# Fitting a minibinder to the arginine-lined helices of BetI

An arginine stood near the middle of the site, its long, positively charged side chain flanked by small glycine and serine residues and a hydrophobic patch. More arginines lined the surrounding helices. This surface belonged to the target, the HTH-type transcriptional regulator BetI from Palleronia, and its partner was a 71-residue minibinder. Every structure and binding effect described here was computed, and however plausible, none was measured.

Target sequence: MPKLGMQPIRRQALVNAAIAQVGVHGMDVTVAQIAKQAGVSTALAHHYFAGKADMFDHAMRHILREYGAAVRRELAGGGDRVQAIVAASFAPENFRSDIVAAWLTFYVQAHKSDTAARLLRIYQGRTRSNLRLGLRERGHPDPAGMAETLAALIDGVYLRAALSGRADPDAAIAQVMEVMR

Starting binder: MSTKEEILKKMQEIYDQDANDEGIAPFAYGGHETDQIVEDLEDVMKEEGFSKKEVKEAAKEFKEWLKEKRA

The predicted pose of the binder on its target:
Amino acid sequence: MPKLGMQPIRRQALVNAAIAQVGVHGMDVTVAQIAKQAGVSTALAHHYFAGKADMFDHAMRHILREYGAAVRRELAGGGDRVQAIVAASFAPENFRSDIVAAWLTFYVQAHKSDTAARLLRIYQGRTRSNLRLGLRERGHPDPAGMAETLAALIDGVYLRAALSGRADPDAAIAQVMEVMR
Amino acid sequence: MSTKEEILKKMQEIYDQDANDEGIAPFAYGGHETDQIVEDLEDVMKEEGFSKKEVKEAAKEFKEWLKEKRA
Repeated sequence: MPKLGMQPIRRQALVNAAIAQVGVHGMDVTVAQIAKQAGVSTALAHHYFAGKADMFDHAMRHILREYGAAVRRELAGGGDRVQAIVAASFAPENFRSDIVAAWLTFYVQAHKSDTAARLLRIYQGRTRSNLRLGLRERGHPDPAGMAETLAALIDGVYLRAALSGRADPDAAIAQVMEVMR
Repeated sequence: MSTKEEILKKMQEIYDQDANDEGIAPFAYGGHETDQIVEDLEDVMKEEGFSKKEVKEAAKEFKEWLKEKRA
């Protein structure tokens, strides 16, 4: 049996495995596949999570926490807020093929799960809110409208990266920031 | 309960749910100004189908409640 001191390591391994497996299989993934990817038994996986939906919920929370960390890091740099949010959205640790693929599943799941819908709303609200503030700071004539445009473009870049299997952070940032010219 | 009171209660409940969710709370509201949070909850209420006018009325009271909550 794993010792209690290993619980955070095993739990995080399962979350990381859920992200990877959801990116490949969508919600057809099984607890057994996730557990195998994480290097733990299916029984141990059920000790940490109530099931696949619970693992998926924690995977989404992990992705949002990493996005939030990237936002804080970029804002701490003291530069333009719009640039900071766009850079955070495409931070290399968040803009990877597995993360990008998992986002497609998250959008679909939001139609079927109240928890997923809430987490997606929080993500979209925070992104929109920060973009609006940054656009006001820049003196943009339509901060709400441009924030929606930028958010939609970020989503579109993610979608296309998921379809191609290629995620290039610098190219993505440049593409999104181009509409600010 | 009036529509304004219904909207206010929903705004307060959503804020409390997200702010007390330790797994996401810093992302949800960490570093956000009061006006950003109020705007976000206004958007949520409009998406649920409440009129812009009624949402704006409730948001004034929500903003004062939120200022005291975060003080």

That central arginine was the target's Arg126, and the binder's Phe27 lay against it. A script chose the substitutions, building each mutant on the best design so far, called the template.

## The acidic faces of helices 1 and 3

The first mutant combined p.Asp18Asn, p.Asp40Lys and p.Asp43Glu. Asp18, in the binder's helix 1, had formed salt bridges with the target's Arg118 and Arg121. In helix 3, Asp40 had paired with target Arg126, and Asp43 with Arg128 and Arg132. Computed against the template, the set was strongly negative for binding. The mutant could not be placed reliably, but neutralizing one acid and reversing another probably suited this positive surface poorly.

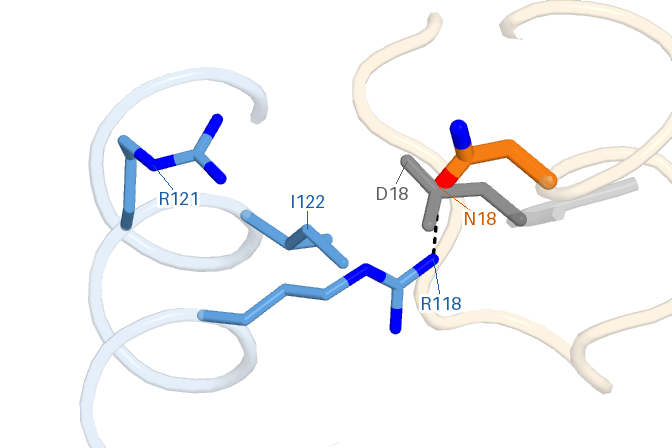
Binder p.Asp18Asn near target Arg118, Arg121 and Ile122, with the old side chain gray, the new one orange and target residues blue. In every panel, a dashed line is a polar contact in that particular model; some don't hold up in repeat predictions, and the text doesn't count them.

Next, p.Asp40Pro alone replaced the aspartate that had rested on the target's Gly125 and paired with Arg126. It was expected to weaken the complex. Proline lay against target Gly125, Arg126 and Ser129 without a salt bridge, and binder Asp18 and Asp21 lost their links to target Arg121 and Arg61, respectively. Proline lacks a backbone NH, so it may have distorted helix 3 and shifted the binder.

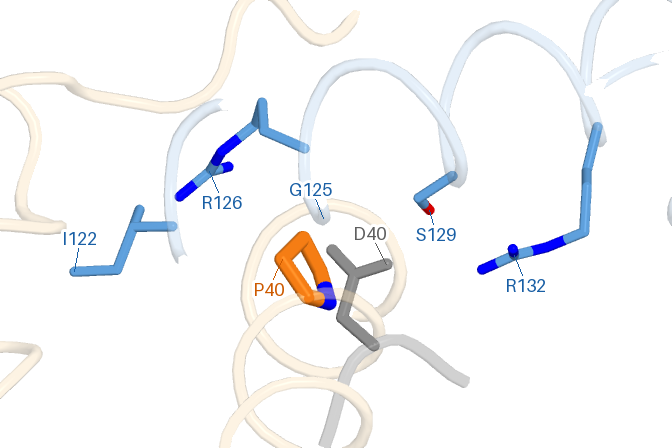
Binder p.Asp40Pro beside target Gly125, Arg126 and Ser129.

## The loops and their neighboring helices

The substitutions p.His32Tyr and p.Glu33Ser, in a binder loop, came with p.Ala59Gly in helix 4. None of the old residues had touched the target steadily. Carrying all three, the modelled complex appeared more stable, and this mutant became the template. Tyr32 lay against the target's Arg126 and Asn130 and hydrogen-bonded to the latter, while binder Glu47 gained a salt bridge to target Arg128. Tyrosine's reach was a plausible cause, though untested on its own.

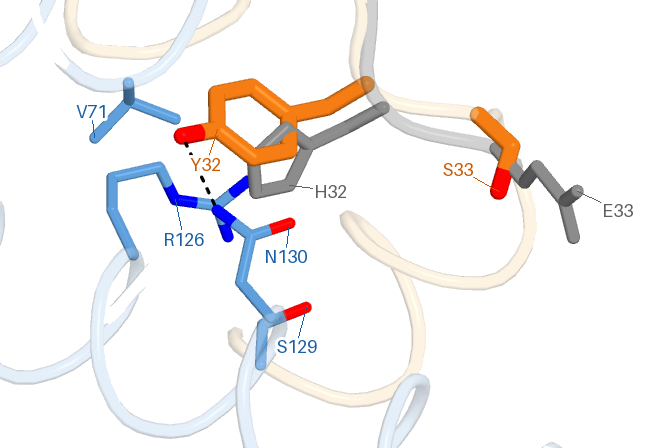
Binder p.His32Tyr and p.Glu33Ser near target Arg126, Ser129 and Asn130.

Another mutant carried p.Asp18Tyr, p.Asp21Trp and p.Gly23Gln. Asp18 had paired with the target's Arg118 and Arg121, the loop residue Asp21 with Arg61 and Arg118, and Gly23's backbone had hydrogen-bonded to Arg65. The computed effect on binding was strongly negative. No dependable binding arrangement emerged, perhaps because bulky rings had replaced two acids facing a cluster of arginines.

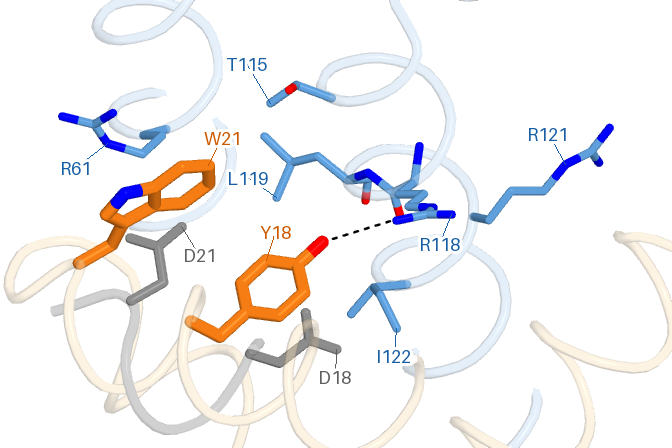
Binder p.Asp18Tyr and p.Asp21Trp near target Arg61, Arg118 and Arg121.

Then came p.Gln17Phe, p.Asp40His and p.Glu47Val. Gln17 had leaned on the target's Arg118, and Glu47 had paired with Arg128. In this template, Asp40 had engaged target Arg126, Arg132 and Ser129. The trio was expected to weaken the complex greatly. Phe17 kept the Arg118 contact, but His40 only grazed target Arg121 and Gly125, and Val47 had no lasting partner. Losing two helix 3 acids together was a likely cost.

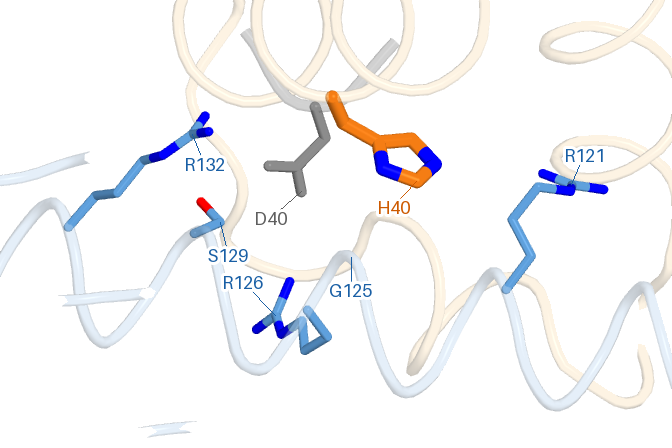
Binder p.Asp40His near target Arg121, Gly125 and Arg126.

With p.Asp18Arg, p.Ile24Val and p.Glu47Arg, the script replaced the acid facing target Arg118 and Arg121, the loop isoleucine on Leu64 and Leu119, and the acid facing Arg128. The predicted complex appeared less stable than the template's. Binder Arg18 kept only a contact with target Ile122, Val24 made glancing contacts, and binder Arg47 sat near the like charge of target Arg128. Repulsion and looser packing could both have contributed.

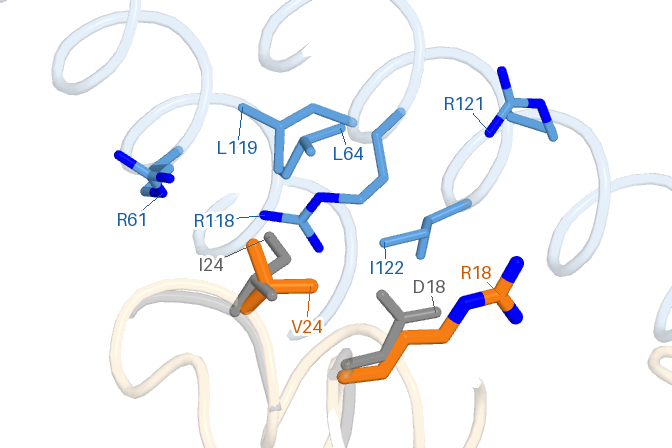
Binder p.Ile24Val and p.Asp18Arg near target Leu64, Arg118, Leu119 and Arg121.

The substitution p.Ile24Val returned alongside p.Asp21Tyr and p.Asp43Tyr. Ile24 had rested on the target's leucines, Asp21 had paired with Arg61 and Arg118, and Asp43 with Arg128 and Arg132. Against the template, the prediction was strongly negative for binding. The mutant's position on BetI was uncertain, possibly because charge pairs had been removed at both ends of the interface.

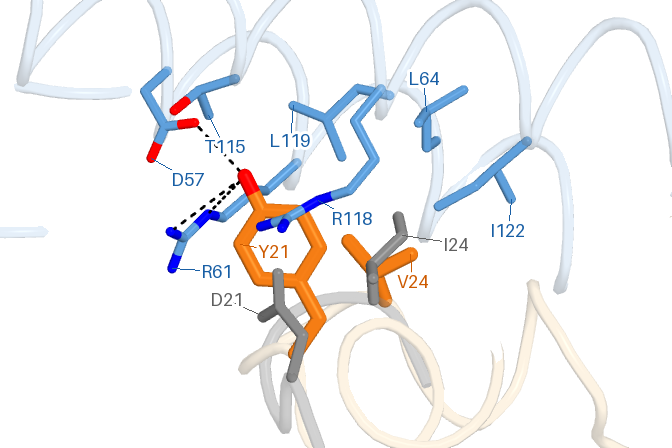
Binder p.Ile24Val and p.Asp21Tyr near target Arg61, Leu64, Arg118 and Leu119.

## Along helices 2, 3 and 4

In the binder's helix 2, p.Pro26Glu replaced a proline that had only brushed the target's Arg72. This substitution was expected to strengthen the complex, and it was carried into the template. Glu26 formed a salt bridge with Arg72, suggesting that the gain came from giving that arginine an acidic partner.

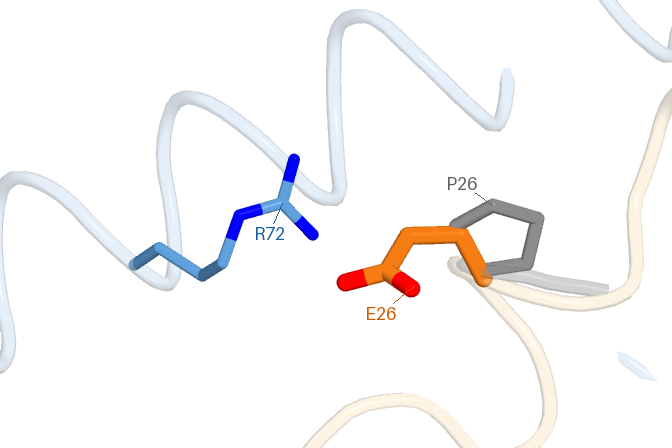
Binder p.Pro26Glu beside target Arg72.

The single substitution p.Asp40Asn removed the charge from a residue that had paired with the target's Arg126 and hydrogen-bonded to Ser129. The modelled complex appeared about as stable as the template's, and the template stayed. Asn40 only skimmed target Gly125. The backbones of binder Phe27 and Gly30 took up hydrogen bonds to Arg126, while other links, including Glu26's salt bridge, lapsed. Charge at position 40 therefore seemed dispensable, perhaps because Arg126 had other partners available.

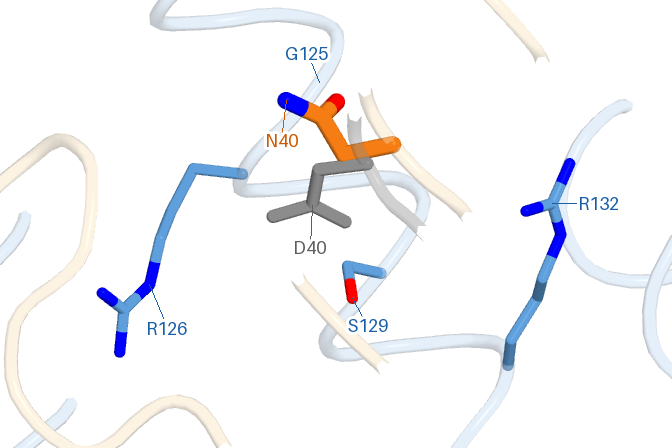
Binder p.Asp40Asn near target Gly125, Arg126 and Ser129.

One position earlier, p.Glu39Thr replaced a glutamate that had lain along the target's Arg132 and formed salt bridges with it and Arg136. The computed effect was negative for binding. Thr39 scarcely reached Arg132, and binder Asp43 also lost its bridge to target Arg128. Threonine probably lacked both the length and the charge to serve these arginines.

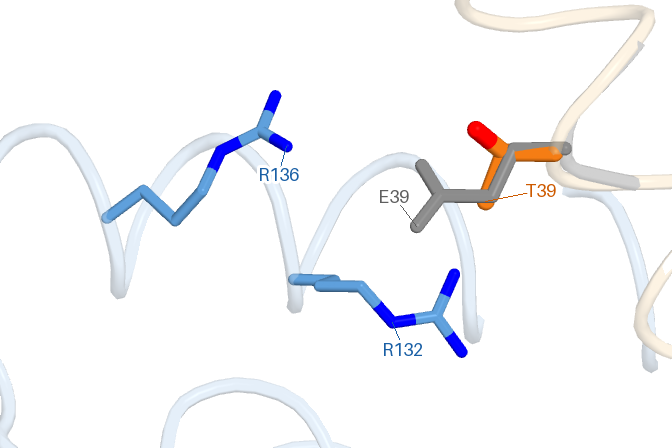
Binder p.Glu39Thr near target Arg132 and Arg136.

In helix 4, p.Leu66Val shortened a binder residue that had made no steady contact with BetI. It was expected to leave the complex essentially unchanged, and it was not kept. Valine also stayed clear of the target, which likely explained the indifference.

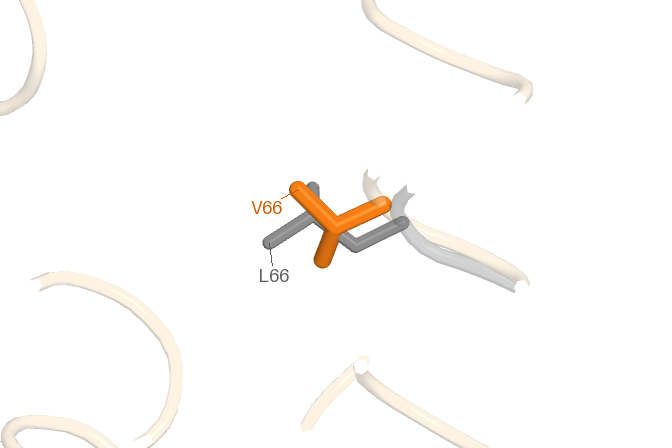
Binder p.Leu66Val, with no target residue close enough to be drawn.

## Around the target's Arg126

One mutant joined p.Gly23Asp, p.Tyr32His and p.Glu57Lys. Gly23's backbone had bonded to the target's Arg65, Tyr32 had engaged Arg126 and Asn130, and Glu57 had no regular target partner. Carrying these, the predicted complex appeared less stable. Asp23 paired with target Arg61, His32 lay on Arg126 and Ser129, and Lys57 stayed out of contact. However, binder Ile24 left target Leu64, and Glu26 left Arg72. The new salt bridge apparently could not offset these shifts.

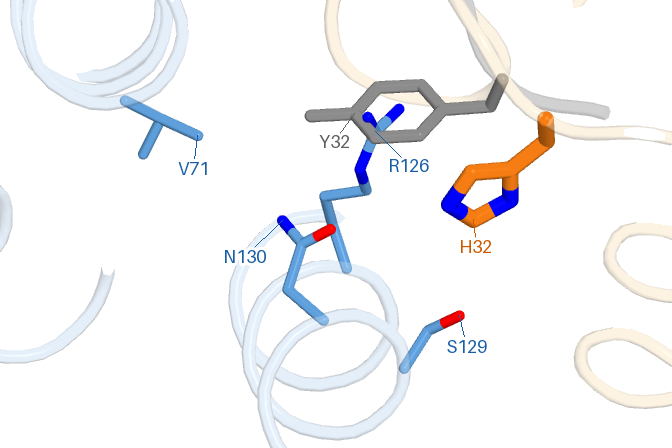
Binder p.Tyr32His near target Arg126, Ser129 and Asn130.

The substitution p.Tyr32His was also tried with p.Glu39Gln and p.Val44Trp. Besides Tyr32's contacts, this set involved Glu39's bridges to target Arg132 and Arg136, and Val44's packing against Arg121. The computed result was strongly negative for binding. His32 packed against Arg126 and hydrogen-bonded to it, and Trp44 stayed on Arg121, but Gln39 hardly touched either of its arginines. Losing that charge fit the threonine result, although tryptophan's bulk or the histidine may also have mattered.

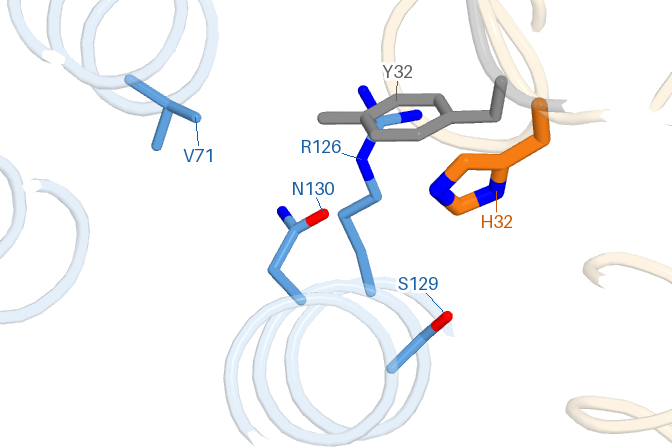
Binder p.Tyr32His with target Val71, Arg126 and Asn130.

Next came p.Ala28Glu, p.Tyr32Asn and p.Asp43Trp. Ala28's backbone had bonded to the target's Arg126, Tyr32 had covered Arg126 and Asn130, and Asp43 had paired with Arg128 and Arg132. Together they were expected to weaken the complex greatly. Glu28 and Asn32 made only fleeting contact, and Trp43 rested on Arg128 without charge pairing. The losses were probably cumulative, and placing an acid near Arg126 did not ensure a salt bridge.

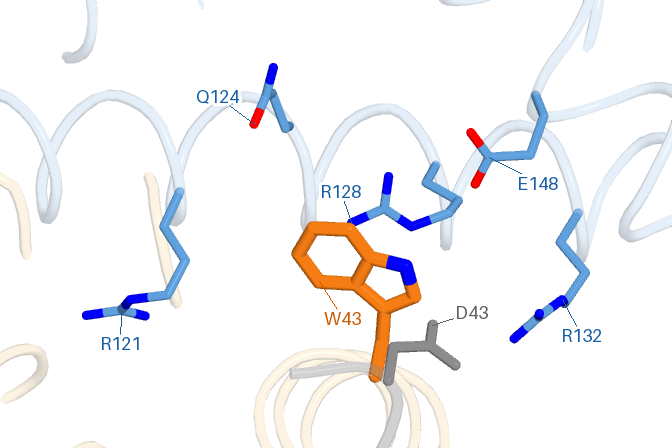
Binder p.Asp43Trp near target Arg128 and Arg132.

Another set comprised p.Ile14Arg, p.Asp21Thr and p.Asp40Glu. Ile14 had grazed the target's Arg121, Asp21 had paired with Arg61 and Arg118, and Asp40 had engaged Arg126 and Ser129. The modelled complex appeared far less stable than the template's. Glu40 kept the Arg126 bridge, but binder Arg14 crowded the like-charged Arg121, and Thr21 merely rested on target Ile122. Binder Glu26 and Asp43 each lost a salt bridge too. Poorer charge matching was a likely cause.

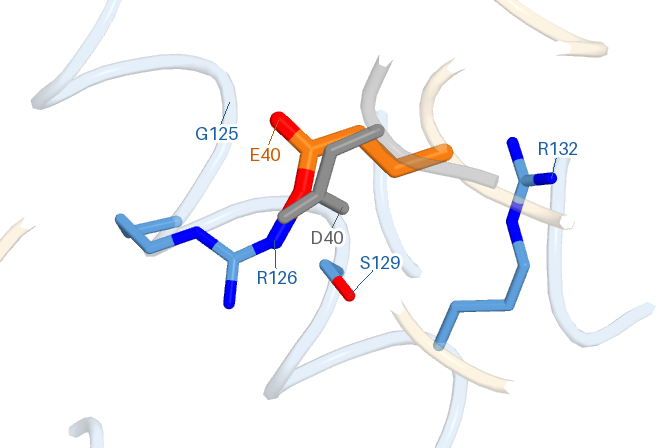
Binder p.Asp40Glu beside target Gly125, Arg126 and Ser129.

The substitution p.Phe27Ile arrived with p.Glu39Tyr and p.Asp43Lys. Phe27 had nestled among the target's Leu64, Tyr67, Gly68, Ile122, Tyr123 and Arg126, while the two acids had served Arg128, Arg132 and Arg136. The computed effect was strongly negative for binding. Ile27 touched only target Arg65, Tyr39 lay on Arg132, and Lys43 lay on Arg128 while pairing with target Glu148. Both the vacated pocket and the missing acids could have been responsible.

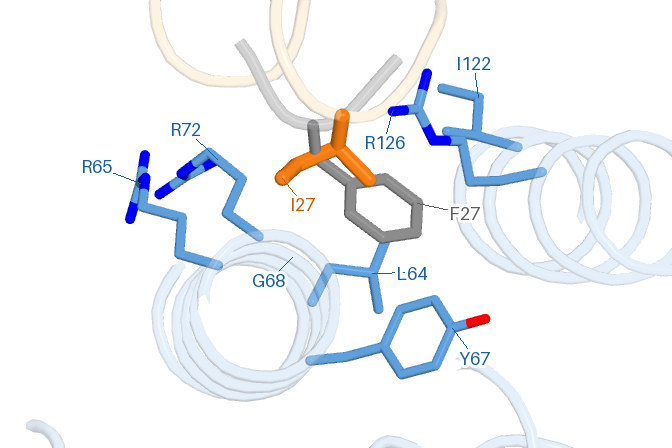
Binder p.Phe27Ile near target Leu64, Arg65, Tyr67 and Ile122.

The script also combined p.Tyr29Val, p.Tyr32Met and p.Met45Ala. Tyr32 had engaged the target's Arg126 and Asn130, whereas Tyr29 and Met45 had no steady target contacts. This set was expected to strengthen the complex, and it became the template. Met32 packed against Arg126 alone, and Val29 and Ala45 stayed off the target. Binder Asp40 settled on target Gly125 and lost its bond to Ser129, while Asp43 added packing against Arg128. These contacts did not clearly explain the gain, but the Asn130 hydrogen bond seemed unnecessary.

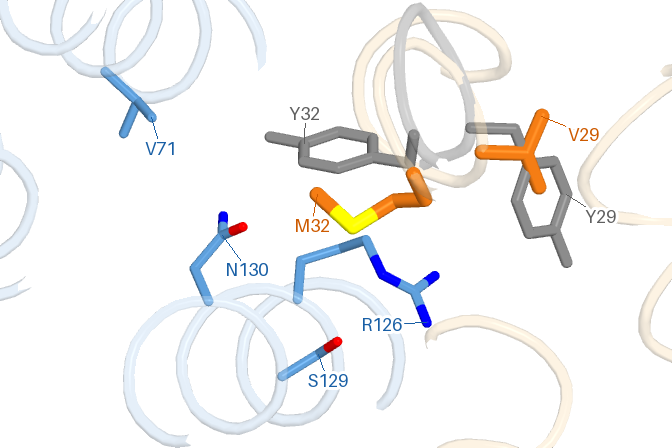
Binder p.Tyr32Met and p.Tyr29Val near target Val71, Arg126 and Asn130.

## The whole interface

That mutant was the best design overall, with a confidently modelled interface and far better predicted binding than the start. It carried p.Pro26Glu, p.Tyr29Val, p.His32Met, p.Glu33Ser, p.Met45Ala and p.Ala59Gly.

Final binder: MSTKEEILKKMQEIYDQDANDEGIAEFAVGGMSTDQIVEDLEDVAKEEGFSKKEVKEAGKEFKEWLKEKRA

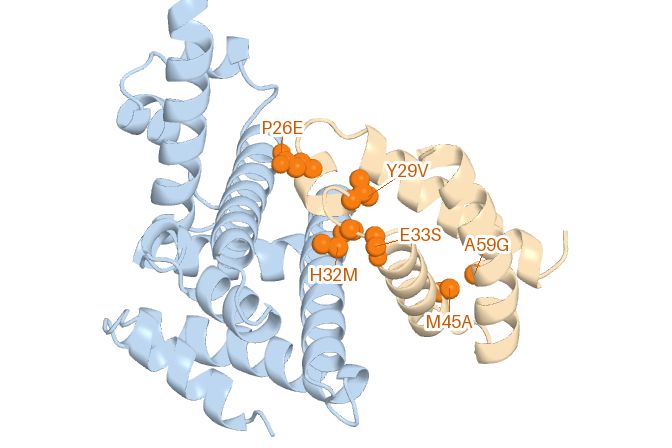
The final complex, with the target pale blue, the binder pale orange and side chains that differ from the start shown as orange spheres.

The predictions favored a hydrophobic center ringed by acids. Binder Phe27 filled the pocket beside target Tyr67 and Tyr123, with Ile24 on the neighboring leucines, though neither was changed alone. At position 32, the favored designs laid a long side chain, methionine or tyrosine, against target Arg126.

Among the acids, single substitutions supported binder Glu26 facing target Arg72, and Glu39 facing Arg132 and Arg136. Combined substitutions suggested keeping binder Asp18 and Asp21 against target Arg61, Arg118 and Arg121, and Asp43 and Glu47 against Arg128 and, for Asp43, Arg132. Binder position 40 accepted either aspartate or asparagine.

The predictions disfavored proline at position 40, and mutants that set positive charges against the target's arginines or traded their acidic partners for bulky aromatic rings.